Scientist: The target is a plasmid stabilization system protein from Pseudomonadota.

Target sequence: MLIELKWTSKALSDLARLYEFLAPVNKPATAKAVQTLTKAPTILLTNPRIGEQLFQFEPREVRRILVGEYEVRYEIQDSVIYVLRLWHTREDR

Starting minibinder: MSRAELKQALADTKFTISILEQAYVVRTQKLKDAKAELVWLQANEAGSGDGKRMIADTKDRIVRYKKTLKMLKELIPELKQMVKDLEAALA

Predicted complex (target, then binder):
Amino acid sequence: MLIELKWTSKALSDLARLYEFLAPVNKPATAKAVQTLTKAPTILLTNPRIGEQLFQFEPREVRRILVGEYEVRYEIQDSVIYVLRLWHTREDR
Amino acid sequence: MSRAELKQALADTKFTISILEQAYVVRTQKLKDAKAELVWLQANEAGSGDGKRMIADTKDRIVRYKKTLKMLKELIPELKQMVKDLEAALA
Repeated sequence: MLIELKWTSKALSDLARLYEFLAPVNKPATAKAVQTLTKAPTILLTNPRIGEQLFQFEPREVRRILVGEYEVRYEIQDSVIYVLRLWHTREDR
Repeated sequence: MSRAELKQALADTKFTISILEQAYVVRTQKLKDAKAELVWLQANEAGSGDGKRMIADTKDRIVRYKKTLKMLKELIPELKQMVKDLEAALA
């Protein structure tokens, strides 16, 4: 079964927000963090259910993984993984 | 870096560029929509307290979206240069 990885509009906005927040503090470190966050969901293509399931979203299969100080929330639907949201772990959500 | 590590870094950087280009397109559309919304609000809602709040909120979003787009326009070429450097190292 083929699994695709797609970024939702909201996840892309979150990524832009995180870059915008962090870049003034340390631009090289922020560029590296963005690279890590864009790559990390690709592990889900081979291990889609590695993340903790968030049962409050049922019947949608929504899960989360932790990537350093960041949380990636994603959904599995119809052989597609949708990156839903990105947060720094110390953000209000 | 080993040759294998260089190849992985190259693939990773190219993938990041692809995602950031998609983010740029999404935020460009959001900016366009926010500008159109501002024009409509100024023409139709400027006389109410709720309208004035919505106009202020929309102006803030436009400023934020422009800042984000500028930052993406600066980051993407830096990553493309990293791709060129990695390709040269693998040549």

All structures and binding changes here come from computer predictions, not from experiments.

What does F15N do in the binder's first helix?

Colleague: It ranks about the same as the start, so Phe15 stays. The ring lies against the target's Thr38 and Thr42, whereas asparagine only grazes Thr38. That packing appears dispensable.

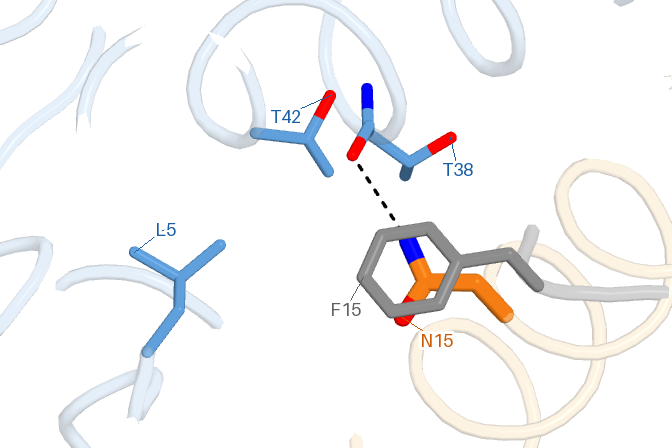
F15N beside target Thr38 and Thr42, with the old side chain gray, the new one orange and target residues blue. The close-ups each come from a single predicted structure, whose polar contacts are dashed; the description keeps to bonds found in a majority of the models.

Scientist: How about L75Y, in the second helix?

Colleague: It is predicted to be tolerated, without gain, and is not kept. Leucine rests on the target's Tyr19. The new tyrosine instead meets target Ala31 and hydrogen-bonds to its backbone, while binder Thr13 loses its hydrogen bond to target Gln35. The changes may offset each other.

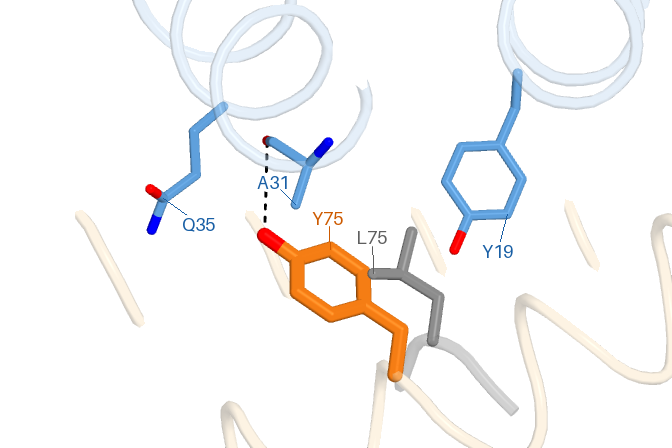
L75Y with target Tyr19, Ala31 and Gln35.

Scientist: And Q22Y, in the first helix?

Colleague: The ranking hardly moves, so Gln22 remains. Glutamine touches the target's Leu12, but tyrosine finds no steady partner. The binder shifts, gaining contacts at target Ser9 and Tyr19 and losing some at Val34 and Thr38.

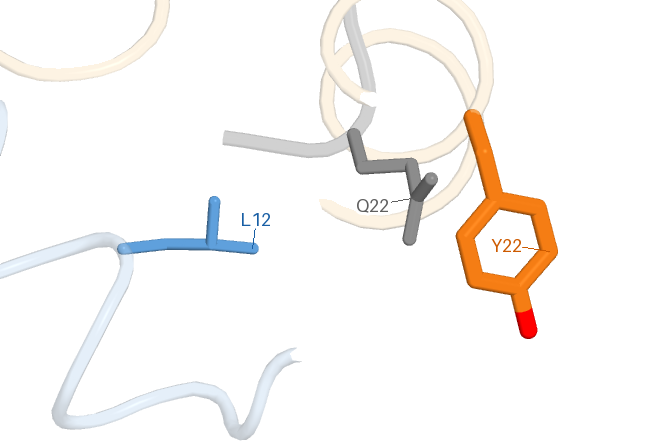
Q22Y with target Leu12.

Scientist: What happens with T16H, in the same helix?

Colleague: This mutant is a poorer predicted binder and is dropped. Thr16 fits against the target's Gln35 and Thr38 and hydrogen-bonds to the latter. With histidine, the binder cannot be placed reliably, so I can only infer that the ring is too large for the site.

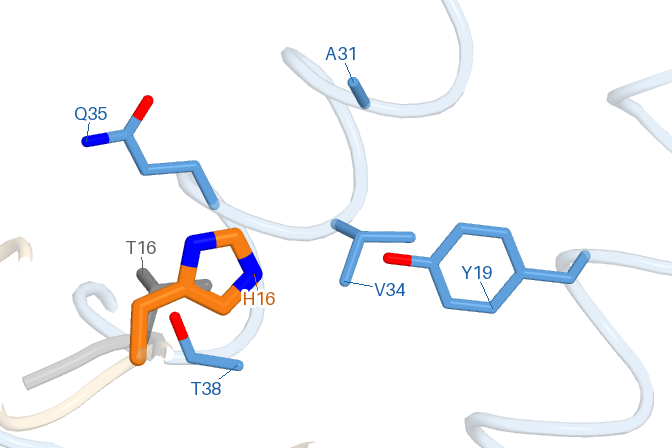
T16H near target Val34, Gln35 and Thr38.

Scientist: What about M71G, in the second helix?

Colleague: It ranks better and becomes the best design so far. Methionine presses against the target's Tyr19 and Glu20, which glycine scarcely reaches. Lost contact alone does not explain a gain, and glycine usually destabilizes helices. Perhaps removing the side chain lets this helix settle more comfortably around Tyr19.

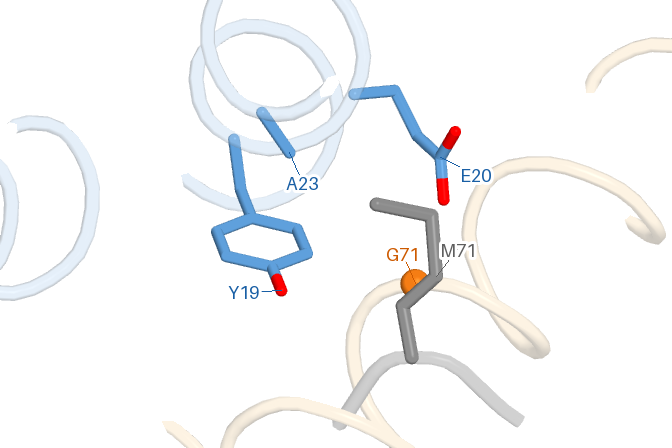
M71G with target Tyr19, Glu20 and Ala23.

Scientist: With Gly71 in place, how does E78M fare further along that helix?

Colleague: Predicted binding is essentially unchanged, and Glu78 stays. Glutamate forms a salt bridge with the target's Lys27. Methionine still lies against that lysine without pairing charges, which suggests the bridge adds little.

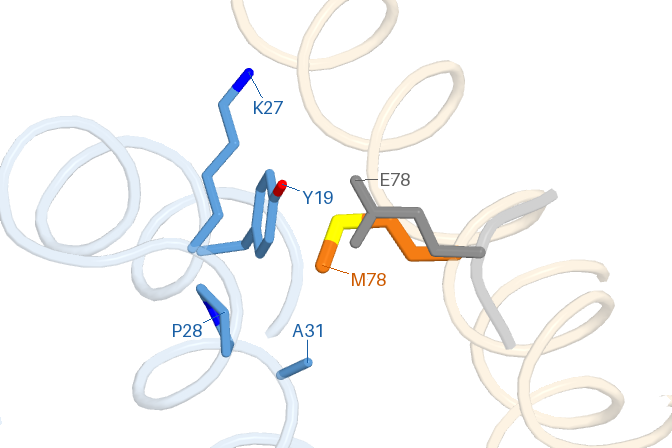
E78M near target Lys27, Pro28 and Ala31.

Scientist: Back in the first helix, what does T16L do?

Colleague: It ranks far worse, so threonine stays. Leucine has no hydroxyl to replace the hydrogen bond to the target's Thr38, and its extra bulk may crowd the space by target Gln35. No dependable bound arrangement emerges to confirm either explanation.

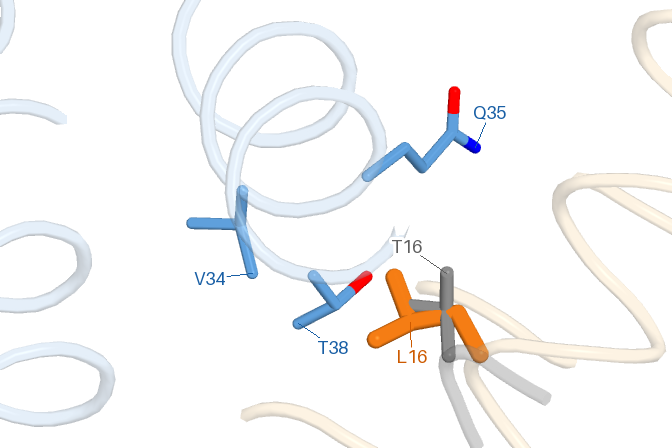
T16L with target Val34, Gln35 and Thr38.

Scientist: And I19W, one turn along?

Colleague: That mutation is predicted to be damaging and is discarded. Ile19 nestles against the target's Trp7 and Thr38. Tryptophan is also hydrophobic but probably too big here, although the mutant's placement is too uncertain to read its contacts.

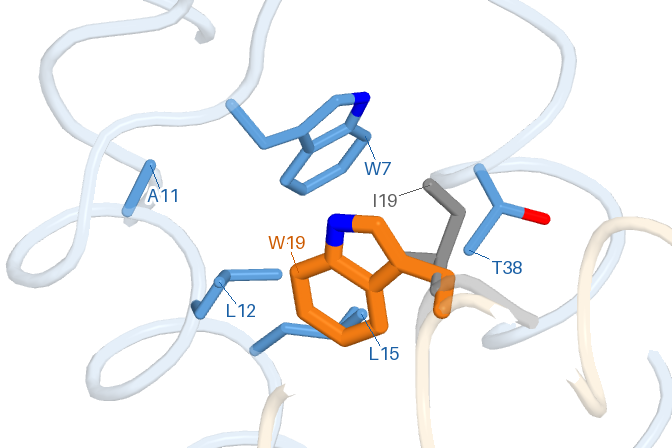
I19W overlaid on the earlier design's pose, with target Trp7, Leu12, Leu15 and Thr38.

Scientist: How does T16F compare with the best design so far?

Colleague: It is a far poorer predicted binder, again with no trustworthy placement, and is not kept. Histidine, leucine and phenylalanine are all larger than threonine and all lack its hydroxyl. The site at target Gln35 and Thr38 seems to favor a small hydrogen-bonding residue, though these mutants cannot separate size from bonding.

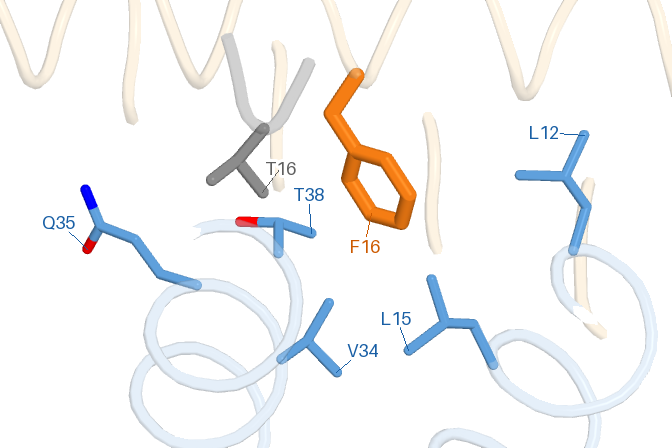
T16F near target Val34, Gln35 and Thr38.

Scientist: What of E74V, in the second helix?

Colleague: It makes no real difference to the ranking, so Glu74 remains. Glutamate only brushes the target's Tyr19 and Lys27, and valine only brushes Lys27, as befits a position at the rim.

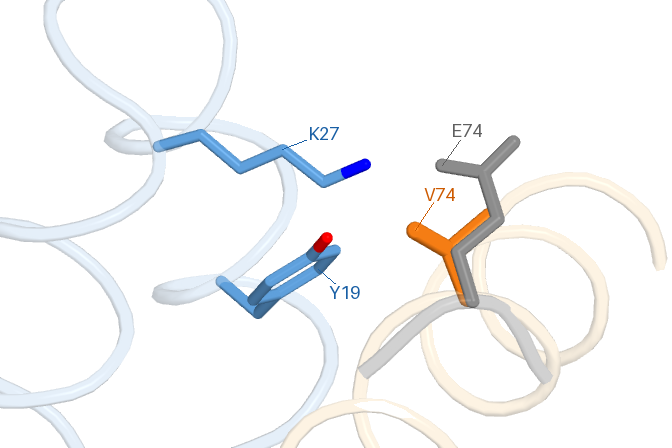
E74V with target Tyr19 and Lys27.

Scientist: And next door, L75H?

Colleague: This is a far better predicted binder, and His75 is carried forward with Gly71. Leucine at this stage contacts the target's Tyr19, Ala31 and Val34. Histidine stays against Tyr19 and Ala31 and adds a hydrogen bond to Tyr19, while binder Leu20 and Leu72 also close onto that tyrosine. A compact polar ring plausibly suits a partner that offers both an aromatic surface and a hydroxyl.

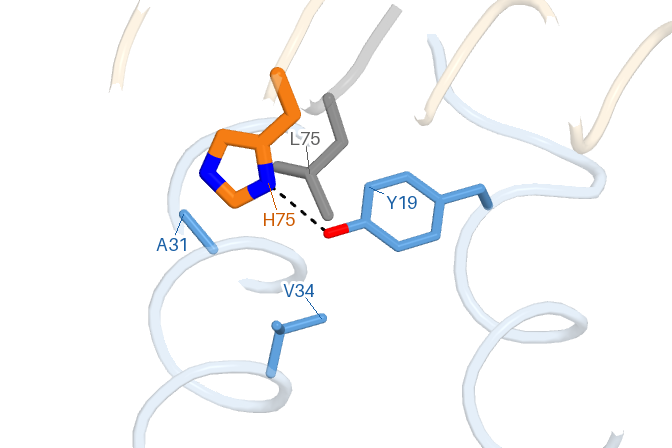
L75H with target Tyr19, Ala31 and Val34.

Scientist: What does K30D do in the first helix?

Colleague: It is predicted to be severely damaging, so Lys30 stays. Lysine hydrogen-bonds to the target's Ser13, which aspartate hardly touches. Despite some new contacts elsewhere, binder Arg27 loses its bond to the Ser13 backbone, and binder Leu20 comes away from target Leu15 and Tyr19. The short, negative side chain may unsettle the wider interface.

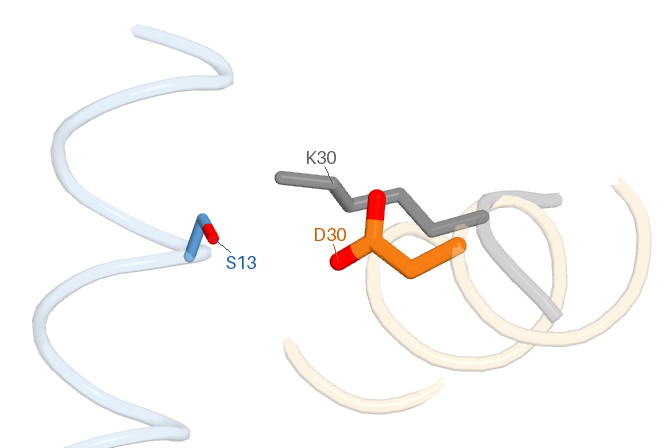
K30D with target Ser13.

Scientist: Returning to the second helix, how about H75D?

Colleague: It ranks worse, and histidine is retained. Aspartate still touches and hydrogen-bonds to the target's Tyr19, but loses Ala31. Elsewhere, binder Phe15 leaves target Thr42 as binder Leu79 reaches target Gln35. The hydrogen bond alone seems insufficient, so histidine's shape or lack of negative charge probably matters too.

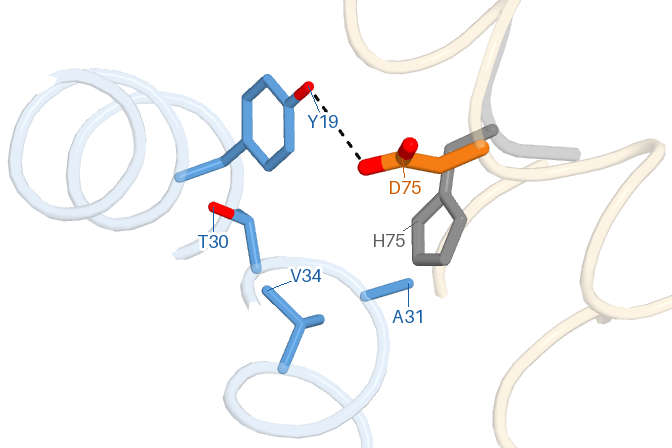
H75D near target Tyr19, Ala31 and Val34.

Scientist: And D12E, early in the first helix?

Colleague: The prediction is neutral, so Asp12 stays. Both acids lie against the target's Lys39 and form a salt bridge with it. The flexible lysine apparently accommodates either length.

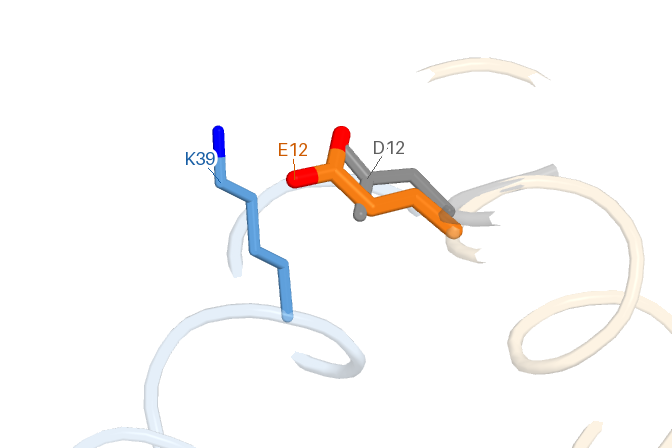
D12E with target Lys39.

Scientist: What happens when G71M restores the methionine?

Colleague: The mutant is a poorer predicted binder, so glycine is kept. Gly71 only skims the target's Tyr19 and Leu22. Methionine leans on target Tyr19 and Ala23, while binder His75 loses its packing against Tyr19. This supports the idea that bulk at position 71 obstructs a better fit around the tyrosine.

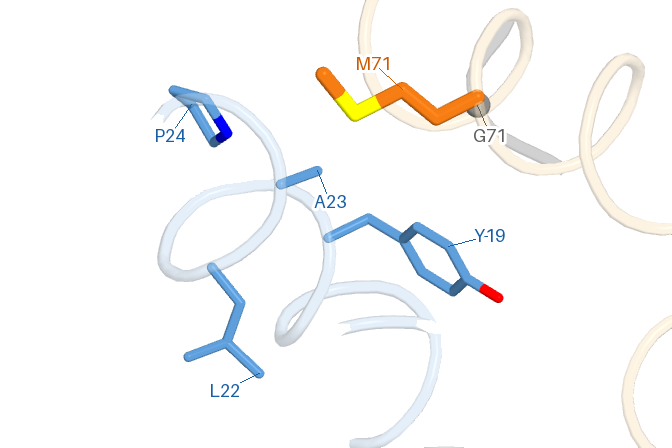
G71M near target Tyr19, Leu22 and Ala23.

Scientist: How does T68S fare, one turn earlier in the second helix?

Colleague: It is predicted to be advantageous and joins Gly71 and His75 in the best design so far. Threonine sits on the target's Ala16, whereas serine meets Tyr19 and Glu20. Binder Val26, Arg27 and Lys67 gain contacts with target Ser9, Ala16 and Glu20, respectively. Removing a methyl group may allow both helices to seat more closely.

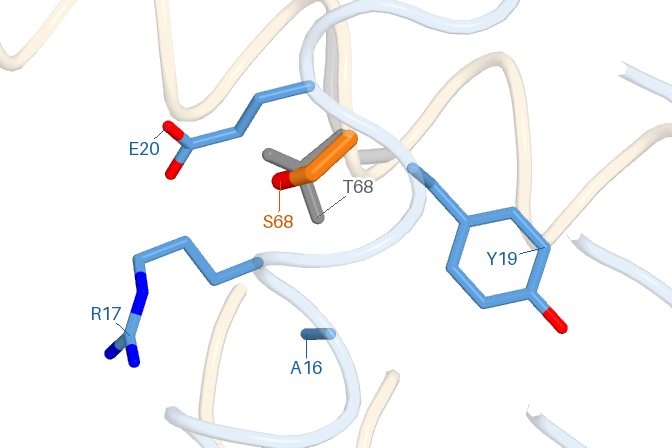
T68S with target Ala16, Arg17, Tyr19 and Glu20.

Scientist: What about R27D, in the first helix?

Colleague: That ranks worse and is set aside. Arginine hydrogen-bonds to the side chain and backbone of the target's Ser13, lies across Ala16 and forms a salt bridge with Glu20. Aspartate keeps only a bond to Ser13, and binder Ser68 slips from target Tyr19 and Glu20 to Ala16. Reach and positive charge both probably contribute.

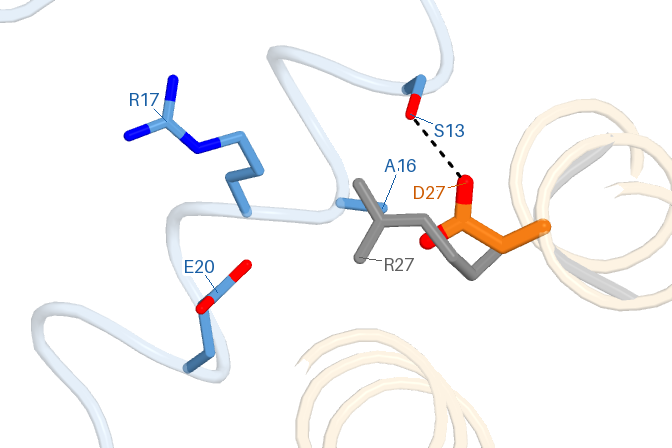
R27D with target Ser13, Ala16, Arg17 and Glu20.

Scientist: And K30L, a turn further on?

Colleague: It ranks level with the best design so far, so Lys30 remains. Here lysine rests against the target's Ser13, and leucine makes only glancing contact. Positive charge thus seems unnecessary, and the K30D penalty may reflect aspartate's negative charge or poor fit to a helix. The comparison is imperfect, because that mutant still has Thr68.

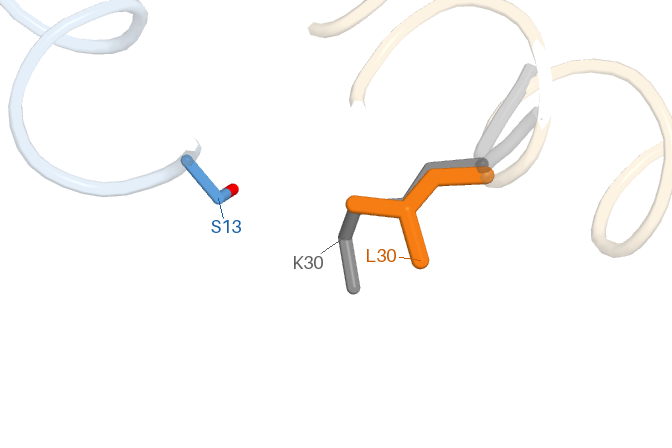
K30L with target Ser13.

Scientist: Which design comes out best overall?

Colleague: The one carrying T68S/M71G/L75H, a far better predicted binder than the start, with a confidently modelled interface.

Its sequence: MSRAELKQALADTKFTISILEQAYVVRTQKLKDAKAELVWLQANEAGSGDGKRMIADTKDRIVRYKKSLKGLKEHIPELKQMVKDLEAALA

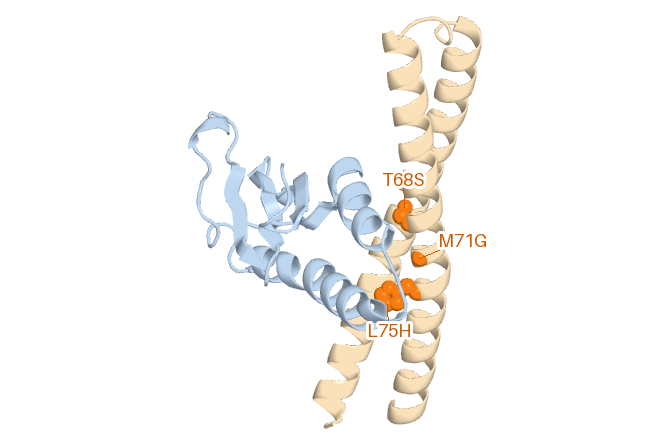
The final complex, with the target pale blue, the binder pale orange and T68S/M71G/L75H as orange spheres.

Scientist: So what does this target want from a binder?

Colleague: On the binder's first helix, the predictions favor a small hydroxyl-bearing Thr16 at target Thr38, a moderately sized hydrophobic Ile19 at target Trp7, and a long, positive Arg27 spanning target Ser13 to Glu20. Binder Leu20, Ala23 and Val26 add nonpolar packing, though no mutant tests them.

On the second helix, they favor room around the target's Tyr19: small residues at binder positions 68 and 71, and a histidine at 75 that both packs and hydrogen-bonds. Binder positions 12, 15, 22, 74 and 78 each tolerate the one substitution tried. The predictions argue against bulky side chains at 16 and 71, tryptophan at 19, and aspartate at 27, 30 or 75.